A nanobody against a DUF433 protein from Rhodobacterales

Our target is a DUF433 domain-containing protein from Rhodobacterales, or possibly one domain of it: MTATAHIDDLTVNEAAHLAGVSVRKVEKSCEEGIVHKKKYTGYLVKREVFHVPAETVVYTAALKNCANISPNKTFKKRLWRFLRTSRGLGGSFGVADLGEGLLLNLDAIAGTEWSHARSYLAAKNKYLTSDPEILGGEPIIKGTRITCRSVKGRVDAGDTLNDLVEDYDGEIPKEVFEVALTYANSHPVRGRPGAGKPWR

Our starting binder is a nanobody of 118 residues: QVQLQESGGGLVQAGGSLRLSCAGSGRTSGIVVVAWFRQAPGKEREFVSSIPLSDGRTVYRDSVKGRFTIARDNAANAVYLQMNSLKPEDTAVYYCAALVSYSALGYWGQGTQVTVSS

The two are predicted to dock like this:
């Protein structure tokens, strides 16, 4: 029942963004019966959305970065089992044995993506919140009314994160704006859906 | 091509220590990572520890962290695995494996038996 039950989960969009793959690639991994997804309401998104374990970032990034190898379903299942049993403590997964003499150095292939995912999860949980009484529940930087969307708007318009830090007199560290920006980039607004559509 | 030979296995009482060694011969200049795996009877082979030869950032399976140490001995062209505080659950055949820069196929030793009695 503790907050840790979902602490290492990402939305499908977040996992795809962090792995540098399409949302479709993450969804395909679930359709193959390898990655398990769950639908629930998180603390930042006000509706039920699909979530996947954070190791999905390493799984999909590793498969992307090994494009000249065509692993079968057995190899994919071995890779996923390795990721789930190794847990990546200390920021590294090491070497996966995919069978038939194949070894995969996960640190070389997806270590950067895993490091970014861990840092993002920690910073998201620490610095971002949603409160229905503040700006309609828009995800904000804790203790402020600064939305993740507004941080992205400033950056899209040409401001740097250092400009944002300066605008708030250094009272909000750069890493806080970084996580807000990553969140907003992972959850882009595609324009307003028509009346009665589910994307309101 | 690379040949790997493990040594140092044996029978030890719980709480004891063993040091495994992985000696390489042949075209060893292409080796970029050395790893230890183990396989208990009836189980799949599992990762234990690895050391990349470039930056030396060691990785350990959670269940051995703090008890096992992987290190390289450049003078002997070898990698060793120091195993302390051994438990019956550590009983397995231990395999050394090498990743090379020029192939996804790894090189494996033949394994050395470690048996930990209670």
């Amino acid at each position: 029942m503790t907050a840790t039950a979902h602490i290492d989960d990402l939305t499908v969009n977040e996992a795809a963004h962090l792995a540098g793959v399409s949302v479709r690639k993450v969804e395909k991994s679930c359709e193959e019966g390898i990655v398990h997804k769950k639908k629930y309401t998180g603390y930042l998104v006000k509706r039920e959305v699909f979530h996947v374990p954070a190791e999905t970032v390493v799984y999909t990034a590793a498969l992307k970065n090994c494009a000249n190898i065509s692993p079968n379903k057995t190899f994919k299942k071995r890779l996923w089992r390795f990721l789930r049993t190794s847990r990546g403590l200390g920021g590294s997964f090491g070497v996966a044995d995919l069978g038939e003499g194949l070894l995969l150095n996960l640190d070389a292939i997806a270590g950067t993506e895993w490091s970014h995912a861990r840092s993002y999860l920690a910073a998201k949980n620490k610095y971002l919140t949603s409160d229905p009484e503040i700006l309609g529940g828009e995800p904000i930087i804790k203790g402020t009314r600064i939305t993740c969307r507004s941080v992205k708007g400033r950056v899209d318009a040409g401001d740097t994160l250092n400009d944002l830090v300066e605008d708030y007199d250094g009272e909000i560290p750069k890493e806080v704006f970084e996580v807000a920006l990553t969140y907003a980039n992972s959850h882009p607004v595609r324009g307003r859906p028509g009346a009665g559509k589910p994307w309101r | 091509q690379v040949q790997l030979q493990e040594s140092g296995g044996g029978l030890v009482q719980a709480g004891g220590s063993l040091r495994l060694s992985c000696a390489g011969s042949g075209r060893t200049s292409g080796i970029v990572v050395v790893a230890w795996f183990r396989q208990a009877p009836g189980k799949e082979r599992e990762f234990v520890s690895s050391i990349p030869l470039s930056d030396g950032r060691t990785v350990y399976r959670d269940s051995v962290k703090g008890r096992f140490t992987i290190a390289r001995d450049n003078a002997a062209n070898a990698v060793y695995l120091q195993m302390n505080s051994l438990k019956p659950e550590d009983t397995a055949v231990y395999y050394c494996a090498a990743l090379v820069s020029y192939s996804a196929l790894g090189y494996w030793g033949q394994g050395t038996q470690v048996t930990v009695s209670s």

Every structure and binding outcome here is computed, not measured. Residues are numbered sequentially along each chain, without an antibody numbering scheme.

The site centers on the target's strand residues Val95, Asp97 and Leu102 to Asn105. The nanobody's CDR3 runs alongside, its Ala104 and Gly106 making backbone hydrogen bonds with target Leu103 and Gly101. Binder Ala35, Phe37, Phe47, Leu99 and Trp108 cover the greasy patch formed by target Val95 and Leu103. Binder Glu44 and Arg45 form salt bridges with target Arg81 and Asp97, respectively.

Each variant is built on the best design so far, which we call the parent. All substitutions are in the binder.

We begin with Val59Thr and Gly106Met. So, this variant versus the parent: it is predicted to bind more weakly. In the parent, Val59 in CDR2 grazes target Ser92, Gly94 and Asp107, while Gly106 pairs with target Gly101. Methionine may crowd that backbone pairing, but the variant has no reliable pose, so we cannot read its contacts.

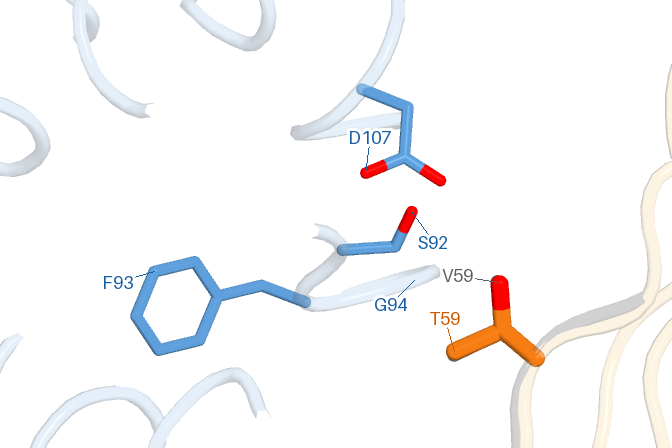
Val59Thr overlaid on the parent's pose near target Ser92, Gly94 and Asp107, with the old side chain gray, the new one orange and target residues blue. In every panel, a dashed line is a polar contact in that particular model; only those that persist from model to model count as bonds in the text.

Next come Arg57Phe, Ala97Met, Leu99Glu and Gly106Thr. Predicted binding after these substitutions is weaker, and the placement is uncertain. Phenylalanine cannot reproduce Arg57's hydrogen bond to target Ser92. Glutamate brings a charge to where Leu99 rests on target Val95, Leu103 and Asn105, plausibly a poor match for a largely nonpolar surface.

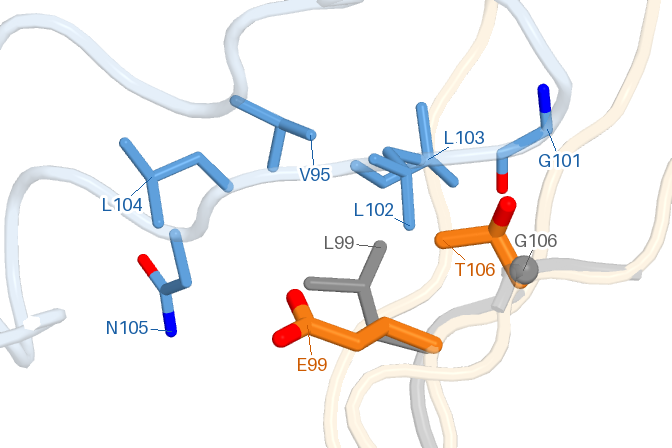
Leu99Glu and Gly106Thr on the parent's pose, with target Val95 and Gly101 to Asn105.

Now take Ala35Gly, Arg57His, Ala98Pro and Leu99Phe. This binder is expected to underperform the parent. Glycine removes the methyl group that CDR1 sets against target Val95, and proline constrains CDR3 beside target Leu103. Without a dependable pose, neither can be singled out.

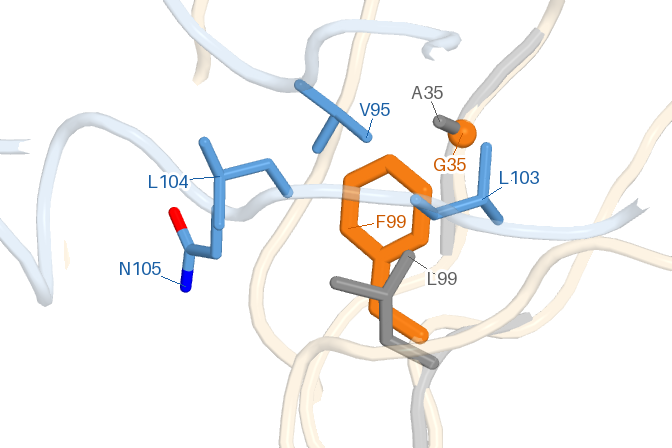
Leu99Phe and Ala35Gly on the parent's pose, near target Val95 and Leu103.

The variant with Val59Ile, Ala98Met and Ala104Met is predicted to bind the target worse. All three enlarge a side chain, and no clear arrangement emerges. Ala104 holds target Leu103 through its backbone, so a longer side chain there might get in the way without improving the bond.

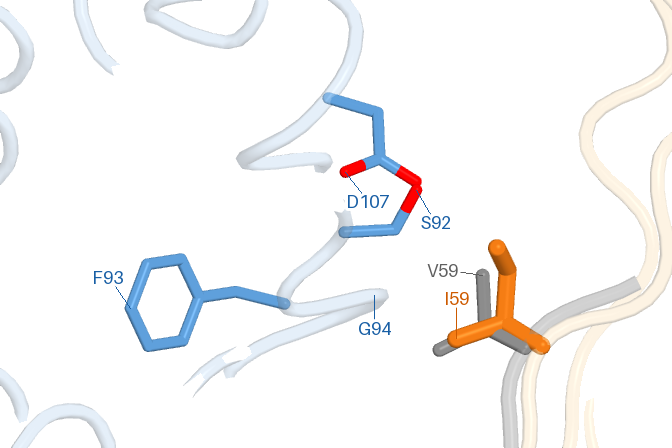
Val59Ile on the parent's pose, beside target Ser92, Phe93, Gly94 and Asp107.

When it comes to Val59Asn, Ala104Ile and Gly106Ser, modelled binding gets worse. Both CDR3 residues that pair with the target's backbone gain bulk, and position 59 turns polar. The pairing may suffer, although the model is too unsure to show it.

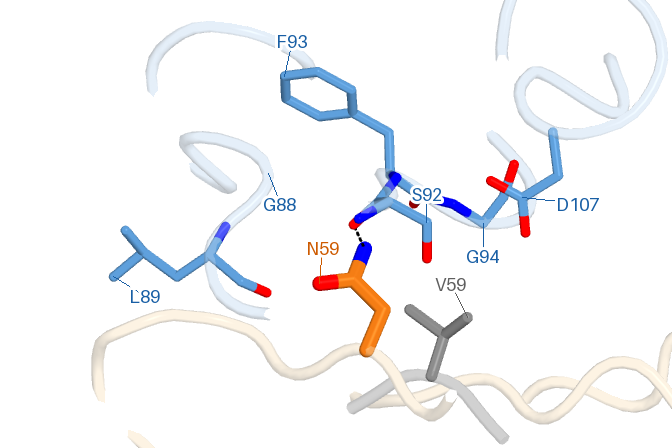
Val59Asn, with target Leu89, Ser92, Gly94 and Asp107.

So, Ala35Tyr with Ala104Lys versus the parent: the prediction is weaker binding, with no settled pose. One alanine sits against target Val95, and the other pairs with target Leu103. Such close approaches may leave little room for a ring or a long, charged chain.

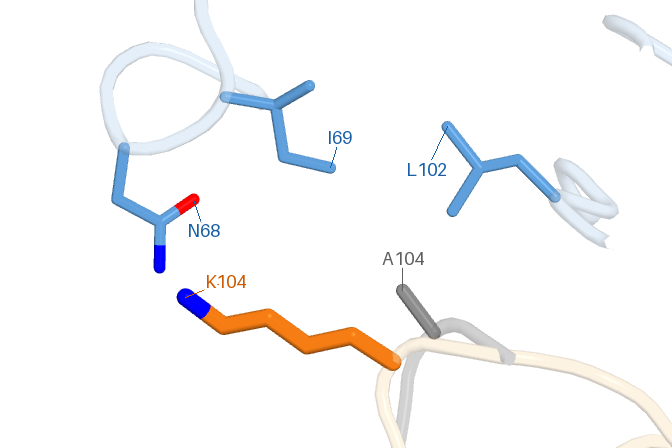
Ala104Lys on the parent's pose, near target Asn68, Ile69 and Leu102.

After Arg57Leu, Ala104Gly and Leu105Val, computed binding is weaker. Leucine at 57 cannot hydrogen-bond to target Ser92 through its side chain, and valine shortens the residue lying against target Gly101 and Leu102. Glycine can still make backbone bonds, but we have no trustworthy complex to check.

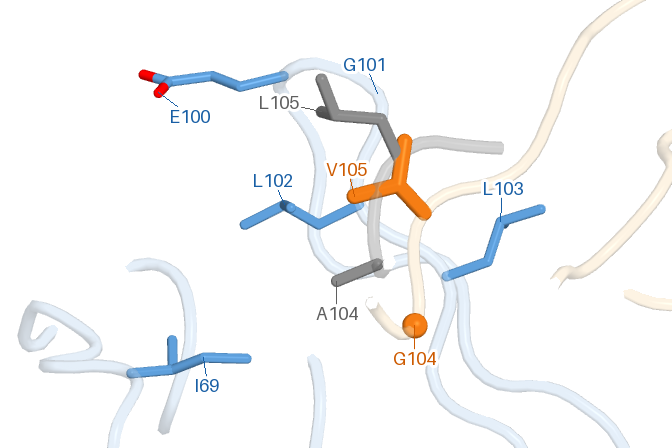
Leu105Val and Ala104Gly on the parent's pose, with target Ile69 and Glu100 to Leu103.

The binder with Ala35Trp, Ser50Trp, Arg57Leu and Ala97Trp is predicted to fall short of the parent. Three small residues on or near target Val95 and Leu103 become tryptophans, and the binder finds no convincing position. Overfilling that patch is a reasonable guess, though Arg57 is lost too.

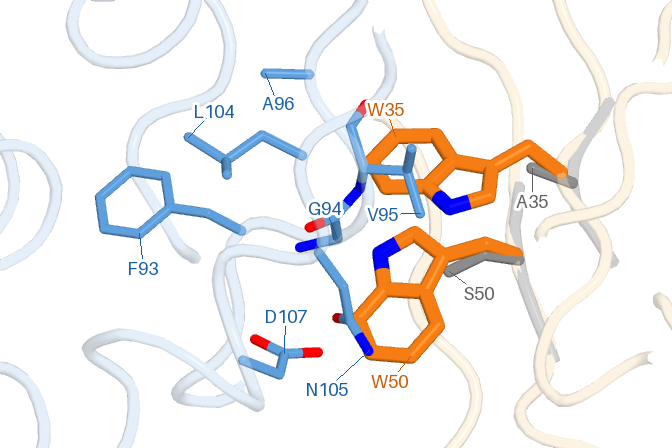
Ala35Trp and Ser50Trp on the parent's pose, around target Gly94, Val95 and Ala96.

The Ser50Lys, Val59Leu, Leu99Phe and Ala104Pro variant is expected to bind less well. Its contacts are unresolved, but chemistry offers suspects. Proline lacks the amide hydrogen used in strand pairing, which could matter opposite target Leu103, and lysine puts a charge near target Val95.

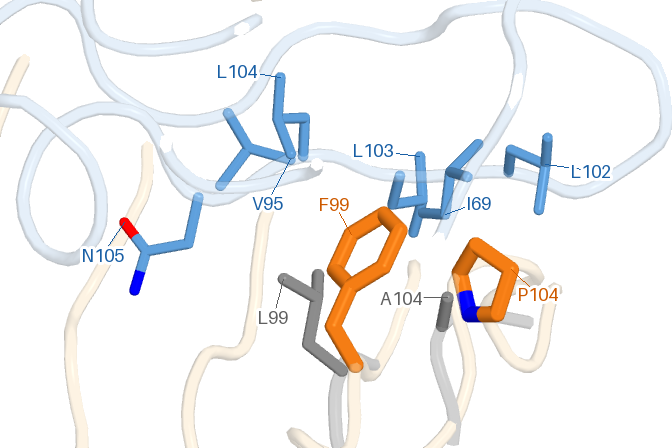
Leu99Phe and Ala104Pro on the parent's pose, near target Val95, Leu102 and Leu103.

With Val59Leu, Leu99Tyr and Leu105Ile, predicted binding declines, and the pose is again doubtful. These positions stay broadly hydrophobic but change shape. Perhaps tyrosine fits target Val95 and Leu103 less well than leucine does, or isoleucine's early branch sits awkwardly against target Leu102.

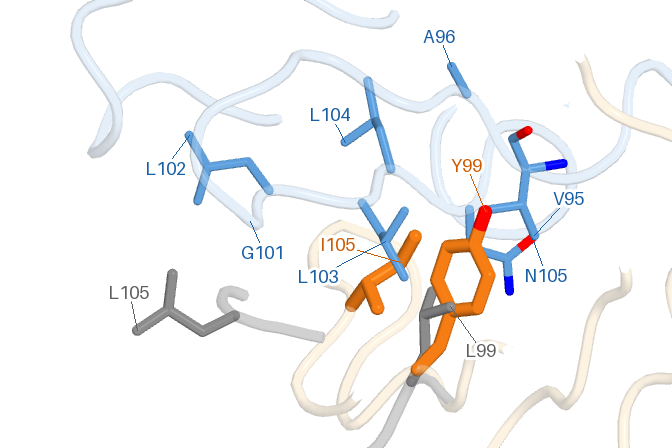
Leu99Tyr and Leu105Ile on the parent's pose, with target Val95 and Gly101 to Asn105.

So, Arg57Leu, Leu105Val and Gly106Thr versus the parent: this variant is modelled as the weaker binder. It gives up the arginine that reaches target Ser92 and places two beta-branched residues beside target Gly101. No firm pose tells us which matters more.

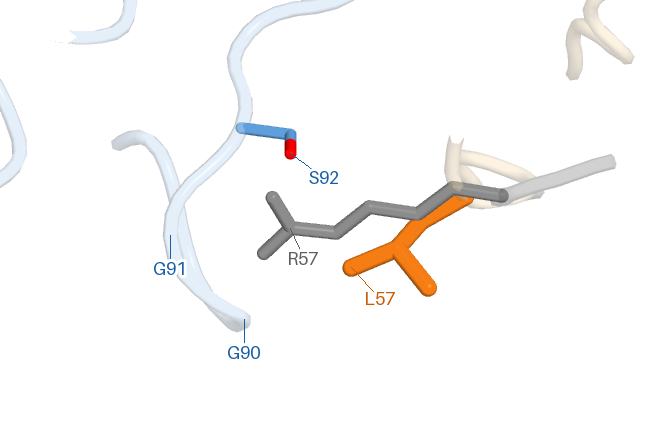
Arg57Leu on the parent's pose, near target Gly90, Gly91 and Ser92.

After Pro52Thr, Leu53Ile and Leu105Lys, predicted binding is stronger. Positions 52 and 53 in CDR2 make no lasting target contact before or after. Lys105 still lies against target Gly101, but loses leucine's packing on target Leu102, and binder Asp62 leaves target Leu89. Lysine may suit a spot near the acidic target Glu100, yet the contacts do not explain the gain. All three substitutions carry forward in the new parent.

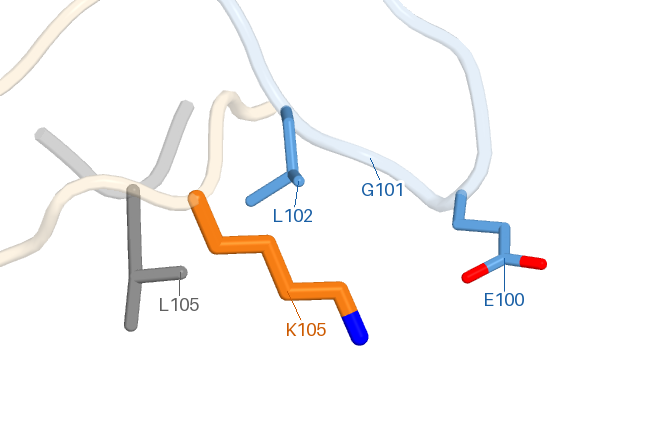
Leu105Lys, beside target Glu100, Gly101 and Leu102.

The binder with Val33Pro, Arg57Met, Val59Ile and Gly106Phe is predicted to underperform this parent by a wide margin. In the parent, Arg57 forms a salt bridge with target Asp107, and Val59 leans on that same residue. Methionine cannot supply the charge, phenylalanine may obstruct the pairing with target Gly101, and proline alters CDR1 near target Val95. The variant cannot be placed reliably.

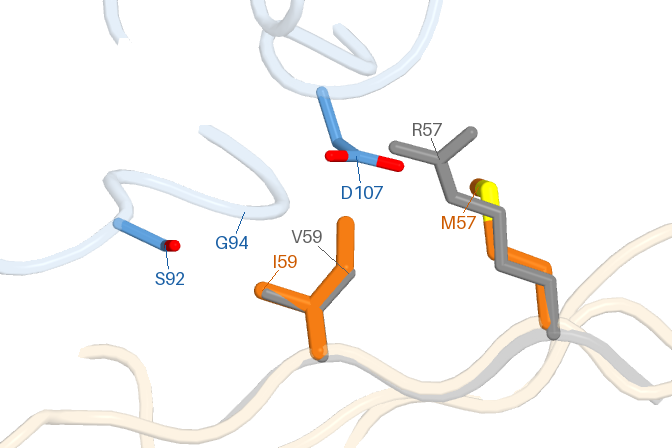
Val59Ile and Arg57Met on the parent's pose, near target Ser92, Gly94 and Asp107.

The Ala98Met and Tyr102Ser variant is predicted to bind the target better. Tyr102 had no consistent contact, whereas Ser102 makes a backbone hydrogen bond with target Asn105 and nestles against target Ile109. The smaller residue probably lets CDR3 come close enough to extend its pairing. Met98 loses alanine's faint touch on target Leu103, though an indirect contribution remains possible. Elsewhere, binder Val59 settles on target Gly94, and binder Asp62 hydrogen-bonds to the backbone of target Leu89. Both substitutions are kept.

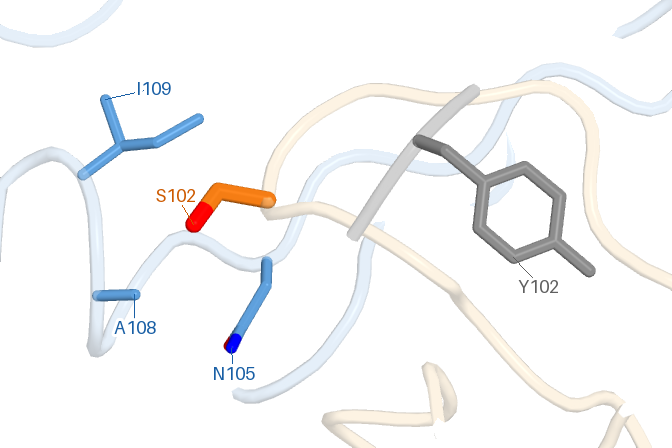
Tyr102Ser, with the previous binder overlaid on the new pose, near target Asn105, Ala108 and Ile109.

Now, with Arg57Phe, Leu99Ala, Ser102Leu and Gly106Ser, modelled binding gets much worse, and no credible pose remains. The salt bridge from Arg57 to target Asp107 becomes impossible, and alanine offers little cover for target Val95 and Leu103. Leucine also restores bulk at 102, possibly hindering the bond to target Asn105.

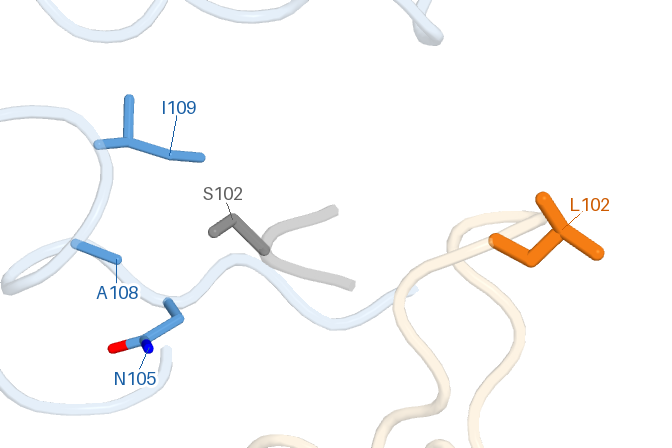
Ser102Leu on the parent's pose, near target Asn105, Ala108 and Ile109.

So, Ser50Thr, Val59Leu and Ala104Leu versus the parent: the variant is predicted to bind far more weakly. Each adds volume, near target Val95, against target Ser92 and Gly94, and opposite target Leu103, respectively. That suggests a snug interface, but the geometry is too uncertain to locate any clash.

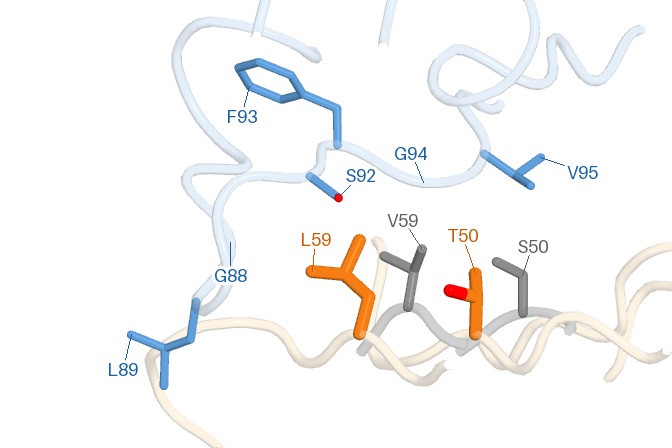
Val59Leu and Ser50Thr, with target Leu89 and Ser92 to Val95.

After Ser54Lys, Met98Ala, Val100Thr and Ala104Gly, binding is predicted to be stronger. Positions 54, 98 and 100 have no persistent target contact on either side of the change, and Gly104 keeps the backbone bond to target Leu103. Binder Val33 now packs against target Asn105, binder Ser103 against target Leu104, and binder Arg57 hydrogen-bonds to target Ser92. Meanwhile, binder Asp62 lets go of target Gly88 and Leu89, and binder Leu99 leaves target Val95.

Glycine may let CDR3 sit closer, but it also appeared in an earlier losing combination, so we cannot credit it alone. All four substitutions are retained, returning position 98 to alanine.

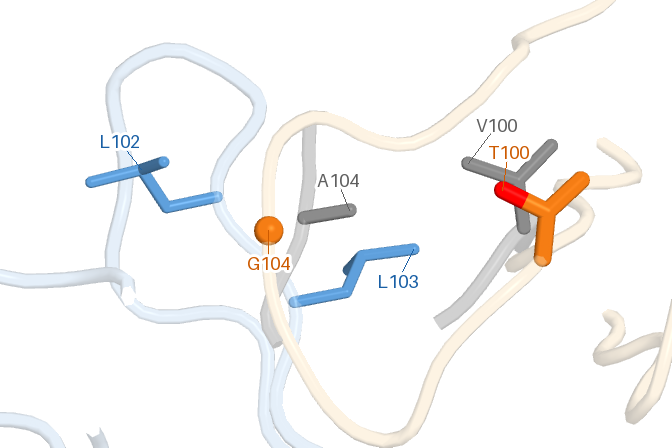
Ala104Gly and Val100Thr, with target Leu102 and Leu103.

That variant is the best overall, with a confidently modelled interface and far better predicted binding than the start. It carries Pro52Thr, Leu53Ile, Ser54Lys, Val100Thr, Tyr102Ser, Ala104Gly and Leu105Lys.

Its sequence is: QVQLQESGGGLVQAGGSLRLSCAGSGRTSGIVVVAWFRQAPGKEREFVSSITIKDGRTVYRDSVKGRFTIARDNAANAVYLQMNSLKPEDTAVYYCAALTSSSGKGYWGQGTQVTVSS

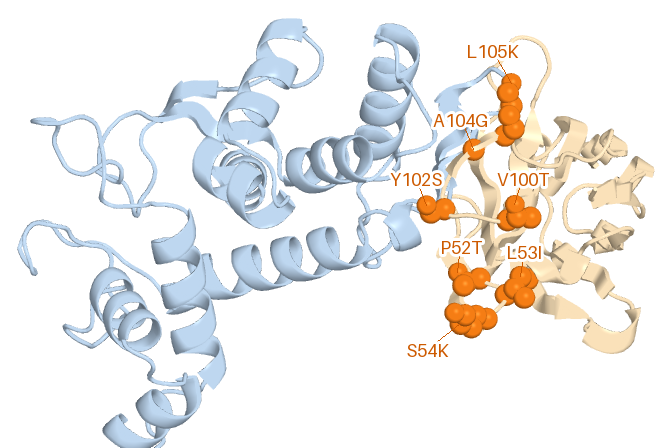
The final complex, with the target pale blue, the binder pale orange and side chains that differ from the start as orange spheres.

What does this target want? The predictions favor a CDR3 that pairs backbone to backbone, with binder Ser102, Gly104 and Gly106 meeting target Asn105, Leu103 and Gly101. Small side chains seem to suit these positions: every variant with something larger than alanine at 104, or anything but glycine at 106, fared worse. Between them, binder Ser103 packs against target Ile69 and Leu104. Position 105 accommodates lysine, which in the final model rests on target Leu102 and hydrogen-bonds to the backbone of target Glu100.

They also favor a close-fitting nonpolar cover for target Val95 and Leu103, supplied by binder Val33, Ala35, Phe37, Phe47, Leu99 and Trp108. At the edges, they favor binder Arg57, which can reach target Ser92 or Asp107, and compact Val59 against target Ser92 and Gly94. The salt bridges from binder Glu44 and Arg45 are present in both the starting and final models, though neither residue was varied.

What they disfavor is extra bulk at binder positions 35 and 50, a charge or ring at 99, and the loss of Arg57. Since substitutions always came in groups, these preferences are inferences from recurring patterns, and whether any of these designs really binds is still unknown.